# A nanobody against a Corynebacterium O-methyltransferase

The target is an O-methyltransferase from Corynebacterium, possibly a single domain of it, and the binder is a 112-residue nanobody.

Target sequence: MTDELRFYLESTTELDPTLEQAYEDAHEFGLPVPDIVTGRLLTTLTAATQAQAAIAITPAANVVGLYLLAGLGTNGILTCVAPEPEHQRFARQAFRSAGYSPSRIRFLPSRPLDVMGRLASHSYQLIYAEISPVDLKALVNTALPLLTTGGSIILPDVLFSGALIDEFRATRDMIAAREADEYICALEGVYVTRLPLGSGMTIITKLA

Starting nanobody: EVQLVESGGGLVQAGGSLRLSCVASGITHKLLIVAWYRQPPGNERDWVATIIVGREYYADSVKGRFTVSRDNAKNTLYLQMNSLEPEDTATYYCWDKKSNIWGQGTLVTVSS

Computed backbone of the complex, before any changes:
């Protein structure tokens, strides 16, 4: 996939004003954000699966959460996991501006690996997670039991734009990412799809 | 009144470097989706590089040689051009998607 195709897709996809403001706020505070095509994929997946419960593990819950909420059912619940209270404040503002009731959002001011083991099993249709490469395997193992059958884990930017194939220039994070990718691709009971979105996205769908 | 003004073009020898600027005035929005294009003499305008929501994209012909960047405080888009080749000779334009405005262009000439 060429950057010309990415430019076409990203530049011709409309952003509503609330999403535009959320992207501007995240940029101003130095928060990494998903590209627009990734965000629209999150909306599409939540809508297509008729998701009633999703988890967002990201500092930029204002952007990611807007995409997820747009696809969730009318009474669907978004759980946002991030340890920084400031990130929660920005997300609350964005959700209020978009007209979402606070009753549809749960904020957990915790590190993901500290809190996910206490969440309800077999309850979530979609889990979006940004996490350090060294924690990827642990996150996947903790997240899989939380999914309903047919539910998915979305891992953005985990393939280092294909640089994982270059063994001679691997950083510690790239080594951890390659090990996690090998582990994920060997999992049983799931479908694993890797997409050339961002620096590479992995989707893990629970079969049964 | 929204305007985009490019500057920094000129004559440079092959292998040289040049930095282009595009200053936006009269804009009340952030420059979320902005691009550089170029028009070689006697040819059509070609896409060069883009910033979209903080992510950079490059045409294959300039990857590894050109870097696009943005300073939102100054409403300015930059194009750093290294290892210039005669084929890079063109008028360079900036474009802002939200306003759908083009700059006037700045001429870059790369001599062999």
């Amino acid at each position: 996939m060429t950057d010309e195709l990415r430019f076409y897709l990203e530049s011709t996809t409309e952003l509503d004003p609330t999403l535009e403001q959320a992207y501007e706020d995240a940029h101003e505070f130095g928060l990494p954000v998903p590209d627009i095509v990734t965000g629209r994929l999150l909306t599409t997946l939540t809508a297509a699966t008729q998701a009633q419960a999703a988890i967002a593990i990201t500092p930029a819950a204002n952007v990611v959460g807007l995409y997820l909420l747009a696809g969730l059912g009318t009474n669907g619940i978004l759980t946002c996991v991030a340890p920084e209270p400031e990130h929660q404040r920005f997300a609350r503002q964005a959700f209020r501006s978009a007209g979402y009731s606070p009753s549809r959002i749960r904020f957990l001011p915790s590190r993901p690996l500290d809190v996910m083991g206490r969440l309800a099993s077999h309850s979530y249709q979609l889990i979006y997670a940004e996490i350090s490469p060294v924690d990827l395997k642990a996150l996947v193992n903790t997240a899989l039991p939380l999914l309903t059958t047919g539910g998915s884990i979305i891992l953005p930017d985990v393939l280092f734009s294909g640089a994982l194939i270059d063994e001679f220039r691997a950083t510690r994070d790239m080594i951890a990412a390659r090990e996690a990718d090998e582990y994920i691709c060997a999992l049983e009971g799931v479908y694993v799809t890797r997409l050339p979105l961002g620096s590479g996205m992995t989707i893990i769908t629970k079969l049964a | 009144e929204v305007q985009l003004v490019e500057s920094g073009g000129g004559l440079v020898q092959a292998g040289g470097s040049l930095r282009l600027s595009c200053v936006a005035s009269g804009i009340t929005h952030k420059l979320l989706i902005v691009a550089w294009y170029r028009q070689p003499p006697g040819n059509e305008r070609d896409w060069v590089a883009t910033i979209i929501v903080g992510r950079e994209y490059y045409a294959d012909s300039v990857k590894g040689r050109f870097t696009v960047s943005r300073d939102n405080a100054k409403n300015t888009l930059y194009l750093q051009m290294n290892s210039l080749e005669p084929e890079d000779t063109a008028t360079y334009y900036c474009w802002d998607k939200k306003s759908n405005i083009w700059g006037q262009g700045t001429l870059v000439t790369v001599s062999s």

All structures and binding outcomes here come from computation, not experiment. Residues are numbered sequentially along each chain, not by an antibody scheme.

The nanobody starts against a largely helical, acidic surface. Its A35, Y37, W47, T50, I52 and W95 surround the target's F7, while its K63, K98 and R55 form salt bridges with the target's D3, E20 and D157, respectively. Each step mutates the parent sequence, meaning the best design so far, and is compared with it.

## T50G

The binder's T50, in CDR2, rests against the target's F7. Does T50G weaken the hold?

No, the predicted hold becomes firmer, and T50G joins the parent sequence. Glycine only grazes F7, and the binder's Y57 meets that ring as Y37 leaves it. Removing a branched side chain may let the ring settle more comfortably.

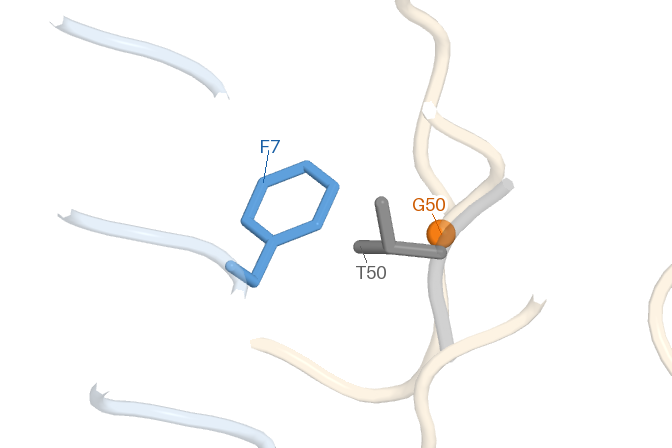
T50G beside the target's F7, with the old side chain gray, the new one orange and target residues blue. The close-ups each come from a single predicted structure, whose polar contacts are dashed; some don't hold up in repeat predictions, and the text doesn't count them.

## G50P

The binder's G50 lies just within reach of the target's F7. Does G50P make it stick better?

No, predicted binding is worse, and glycine stays. Proline contacts F7, but the binder's Y57 loses the target's D3 and F7. A rigid ring without a backbone NH may distort this part of CDR2.

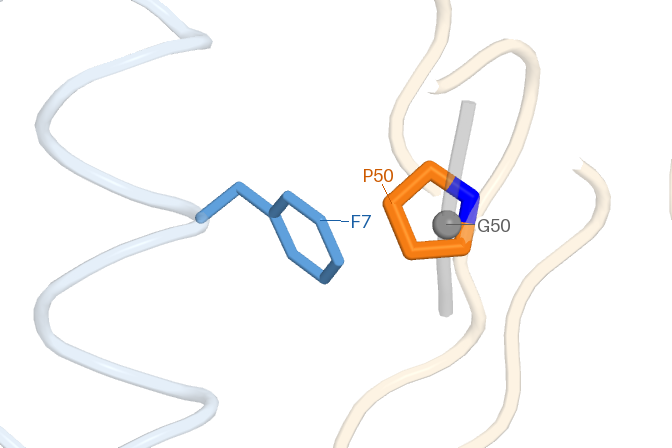
G50P with the target's F7.

## V34Y+Y58F

The binder's V34, in CDR1, skims the target's F7, and Y58, in CDR2, hydrogen-bonds to the target's D3 through its backbone. Does V34Y+Y58F improve, impair or maintain binding?

It likely maintains it, and the pair is set aside. Y34 remains marginal to F7, and F58 keeps the backbone bond, which needs no side-chain hydroxyl.

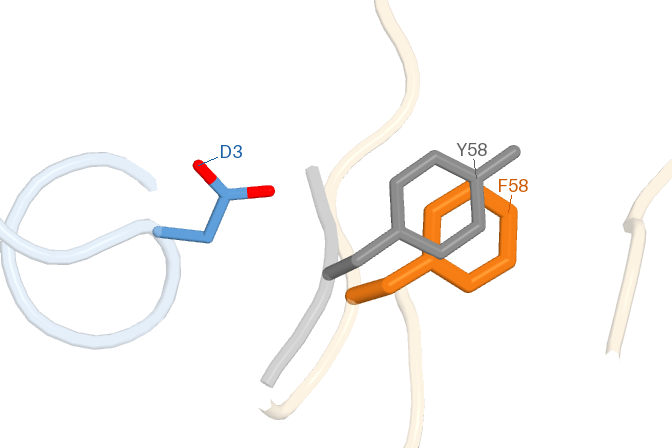
Y58F with the target's D3.

## K98R

In CDR3, the binder's K98 forms a salt bridge with the target's E20. Does K98R loosen the grip?

No, the modelled grip is about the same, so lysine stays. Arginine bridges to both E20 and E24 on the target, but an extra charge pair may be worth little when water competes for it.

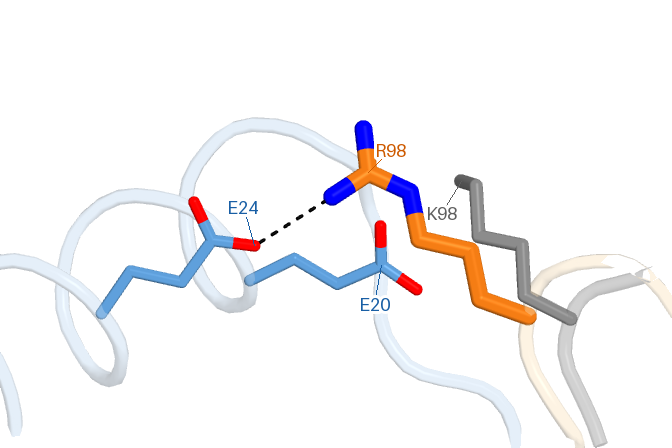
K98R with the target's E20 and E24.

## V34Y

The binder's V34 has only glancing contact with the target's F7. Does V34Y help on its own?

No, predicted binding stays roughly level, and the parent sequence stands. Tyrosine hardly reaches F7 either, suggesting that this side chain contributes little to the interface.

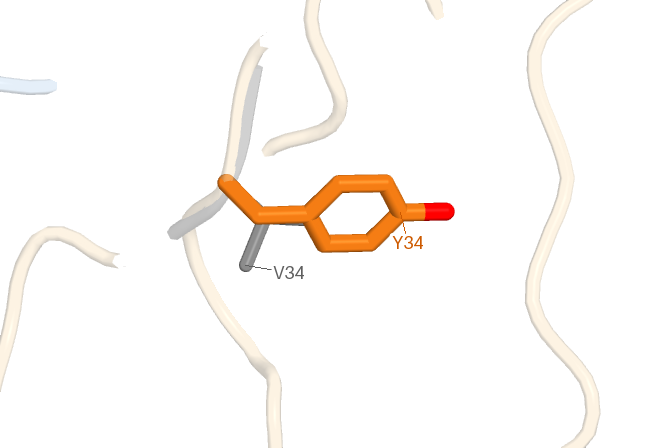
V34Y, with no target residue close enough to be drawn.

## Y57F

The binder's Y57, in CDR2, lies across the target's D3, R6 and F7. What does Y57F do to binding?

It is expected to maintain it, and tyrosine stays. Phenylalanine touches the same residues, so the ring appears to matter more than the hydroxyl.

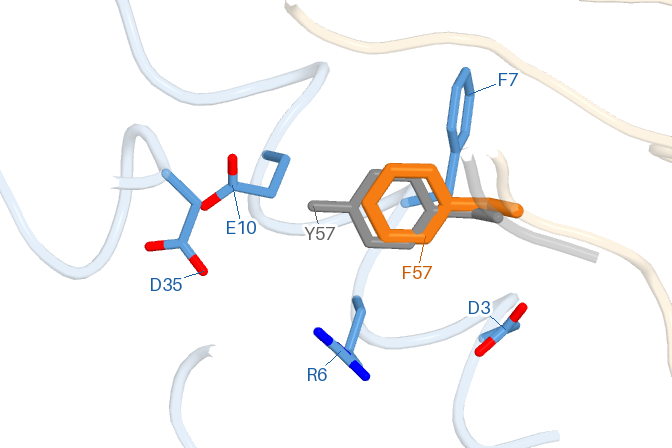
Y57F with the target's D3, R6, F7, E10 and D35.

## G50S

The binder's G50 leaves room beside the target's F7, scarcely touching it. Does G50S reduce the hold?

No, the computed hold is essentially unaffected, and glycine is kept. Serine contacts F7, and the binder's Y37 returns to the ring as Y57 leaves. Since threonine has this arrangement too, small size probably explains the preference at position 50 better than which tyrosine meets F7.

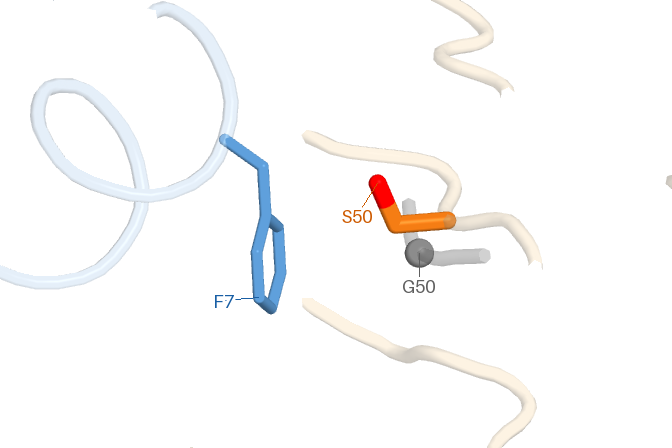
G50S with the target's F7.

## Y57K

The ring of the binder's Y57 covers the target's D3, R6 and F7. Does Y57K make it stick better?

No, it is predicted to bind worse and is dropped. Lysine keeps only the D3 contact and brings a positive charge close to R6. Lost ring packing and repulsion probably both contribute.

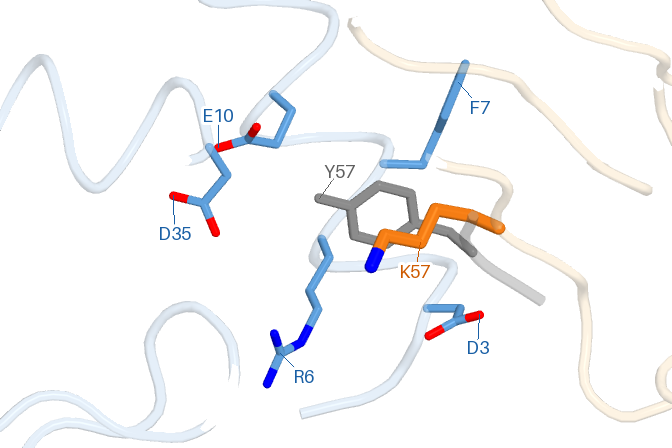
Y57K with the target's D3, R6, F7, E10 and D35.

## I52K

In CDR2, the binder's I52 nestles against the target's F7, E10 and S11. Does I52K improve, impair or maintain binding?

It is predicted to impair it severely, so isoleucine stays. Lysine touches only E10, and the neighboring V53 loses the target's Y23 and I36. A flexible, charged chain seems a poor substitute for compact hydrophobic packing here.

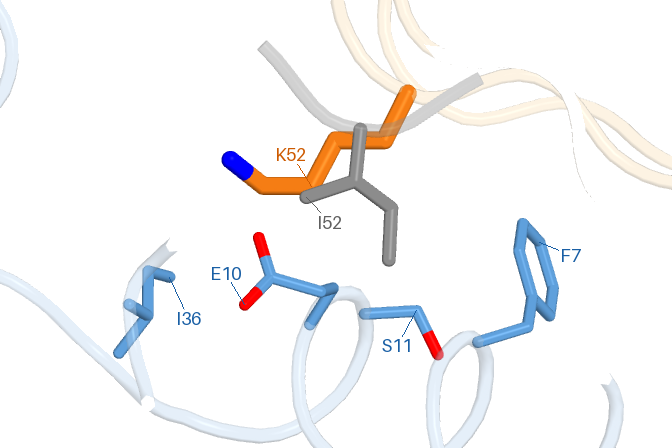
I52K with the target's F7, E10, S11 and I36.

## A35M+R55N

The binder's A35, in CDR1, touches the target's F7. Its R55, in CDR2, hydrogen-bonds to the backbone of the target's V33, lies against D35 and initially bridges to D157. Does A35M+R55N weaken the hold?

Yes, the predicted hold is far weaker, and neither mutation is kept. M35 still meets F7, while N55 loses the polar links and only brushes D35. Asparagine may lack the necessary reach and charge, or methionine may crowd F7; this step cannot separate the two.

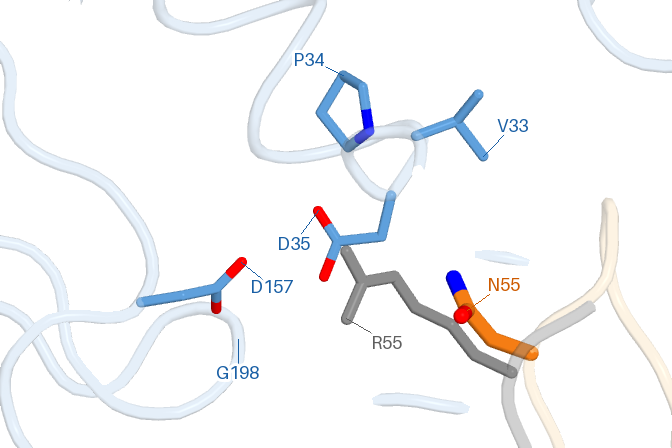
R55N with the target's V33, P34, D35, D157 and G198.

## L32I

The binder's L32, in CDR1, leans on the target's E20 and E24. Does L32I make it stick better?

No, modelled binding stays about where it was, and leucine remains. Isoleucine touches the same glutamates and, like leucine, offers their carboxylates no polar partner.

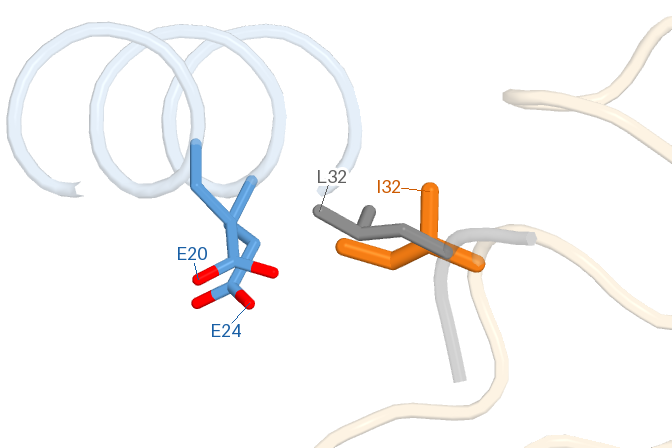
L32I with the target's E20 and E24.

## I51V+Y58K

In CDR2, the binder's I51 grazes the target's F7, and the Y58 backbone bonds to the target's D3. How does I51V+Y58K affect binding?

It likely maintains it, leaving the parent sequence unchanged. V51 is equally peripheral, and K58 preserves the backbone bond, which apparently tolerates very different side chains.

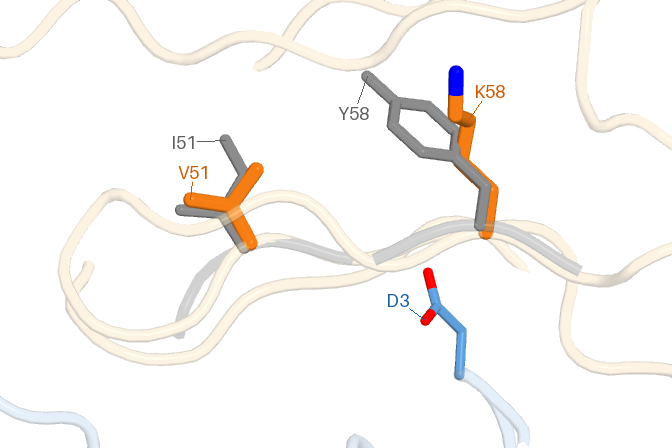
I51V+Y58K with the target's D3.

## V53F

The binder's V53, in CDR2, touches the target's Y23 and I36. Does V53F reduce the hold?

No, the predicted hold becomes firmer, and V53F is carried forward. Phenylalanine gives up I36 but spans the target's L15, E20 and Y23, and its backbone hydrogen-bonds to H27. The larger ring probably covers the hydrophobic patch at L15 and Y23 more fully. The gain comes even though the binder's R55 loses its bridge to the target's D157.

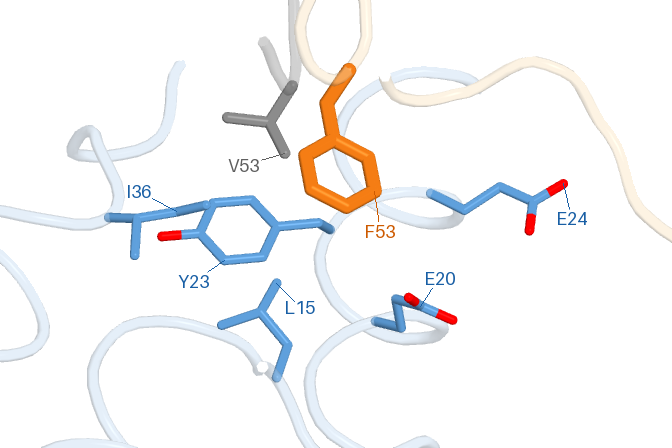
V53F with the target's L15, E20, Y23, E24 and I36.

## I52K beside F53

The binder's I52 still touches the target's F7, E10 and S11. Does I52K help with F53 next door?

No, predicted binding is far worse, and isoleucine stays. Lysine now forms a salt bridge with E10 and reaches the target's I36, but again abandons F7 and S11. The charge pair apparently cannot replace that packing.

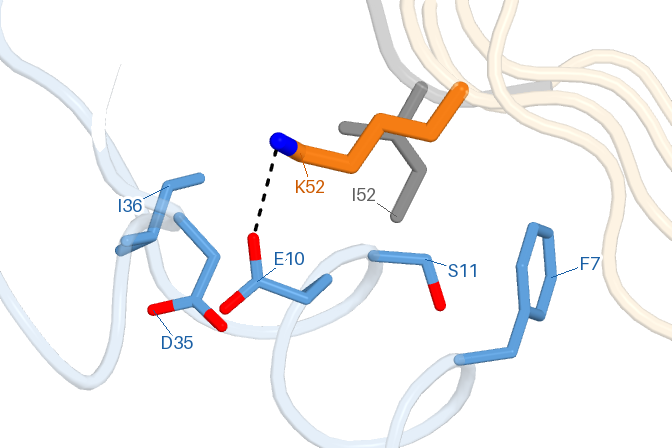
I52K with the target's F7, E10, S11, D35 and I36.

## K97R

In CDR3, the binder's K97 hydrogen-bonds to the backbone of the target's S11 and forms a salt bridge with E14. Does K97R improve, impair or maintain binding?

It is expected to maintain it, so lysine remains. Arginine keeps the S11 bond without the E14 bridge, suggesting that the bridge adds little.

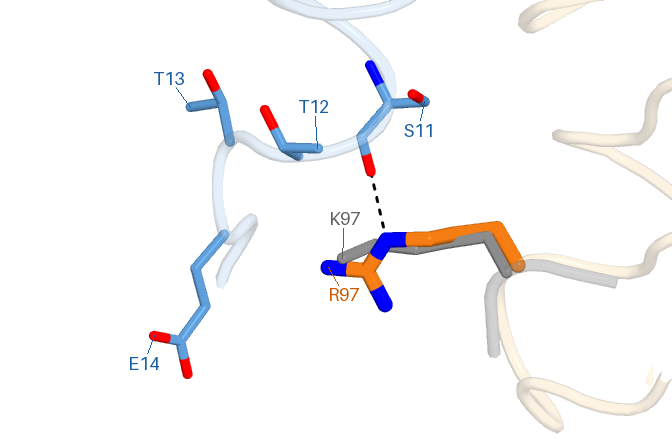
K97R with the target's S11, T12, T13 and E14.

## L32Y+I33R

In CDR1, the binder's L32 rests on the target's E24, and I33 on the target's S11. Does L32Y+I33R loosen the grip?

No, the modelled grip tightens, and both mutations are kept. Y32 lies along the target's E24, H27 and E28 and hydrogen-bonds to E28. R33 touches the target's L15 and hydrogen-bonds to the backbone of E10 and T13, where a helix ends and exposed carbonyls can suit arginine. Either mutation, or both, could account for the gain.

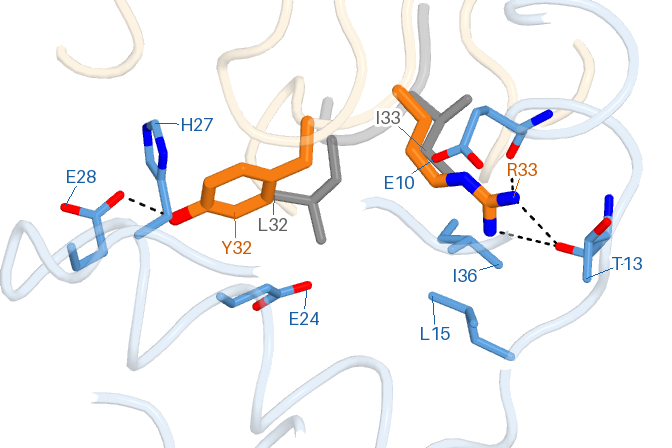
L32Y+I33R with the target's E10, T13, L15, E24, H27, E28 and I36.

## What this target wants

The best design carries L32Y+I33R+T50G+V53F. It is predicted to bind far better than the start, with a confidently modelled interface.

Final nanobody: EVQLVESGGGLVQAGGSLRLSCVASGITHKLYRVAWYRQPPGNERDWVAGIIFGREYYADSVKGRFTVSRDNAKNTLYLQMNSLEPEDTATYYCWDKKSNIWGQGTLVTVSS

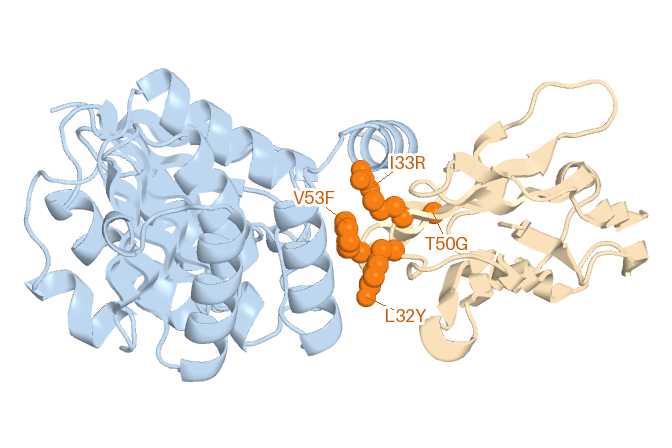
The final complex, with the target pale blue, the binder pale orange and side chains that differ from the start as orange spheres.

The predictions favor close, largely hydrophobic packing around the target's F7: glycine or serine at binder position 50, isoleucine at 52 and an aromatic ring at 57, alongside the unvaried W47 and W95. They also favor phenylalanine at 53, against the target's L15 and Y23, and Y32 with R33 as a pair, adding hydrogen bonds to the target's E28 and backbone.

The binder's K63, K97 and K98 complement acidic target residues, though arginine at 97 or 98 brings no predicted benefit. Positions 34, 51 and 58 tolerate the mutations tried.

The predictions disfavor proline at 50, lysine at 52 or 57, and A35M+R55N together. Even on this acidic surface, they favor keeping well-packed side chains over trading them for positive charge.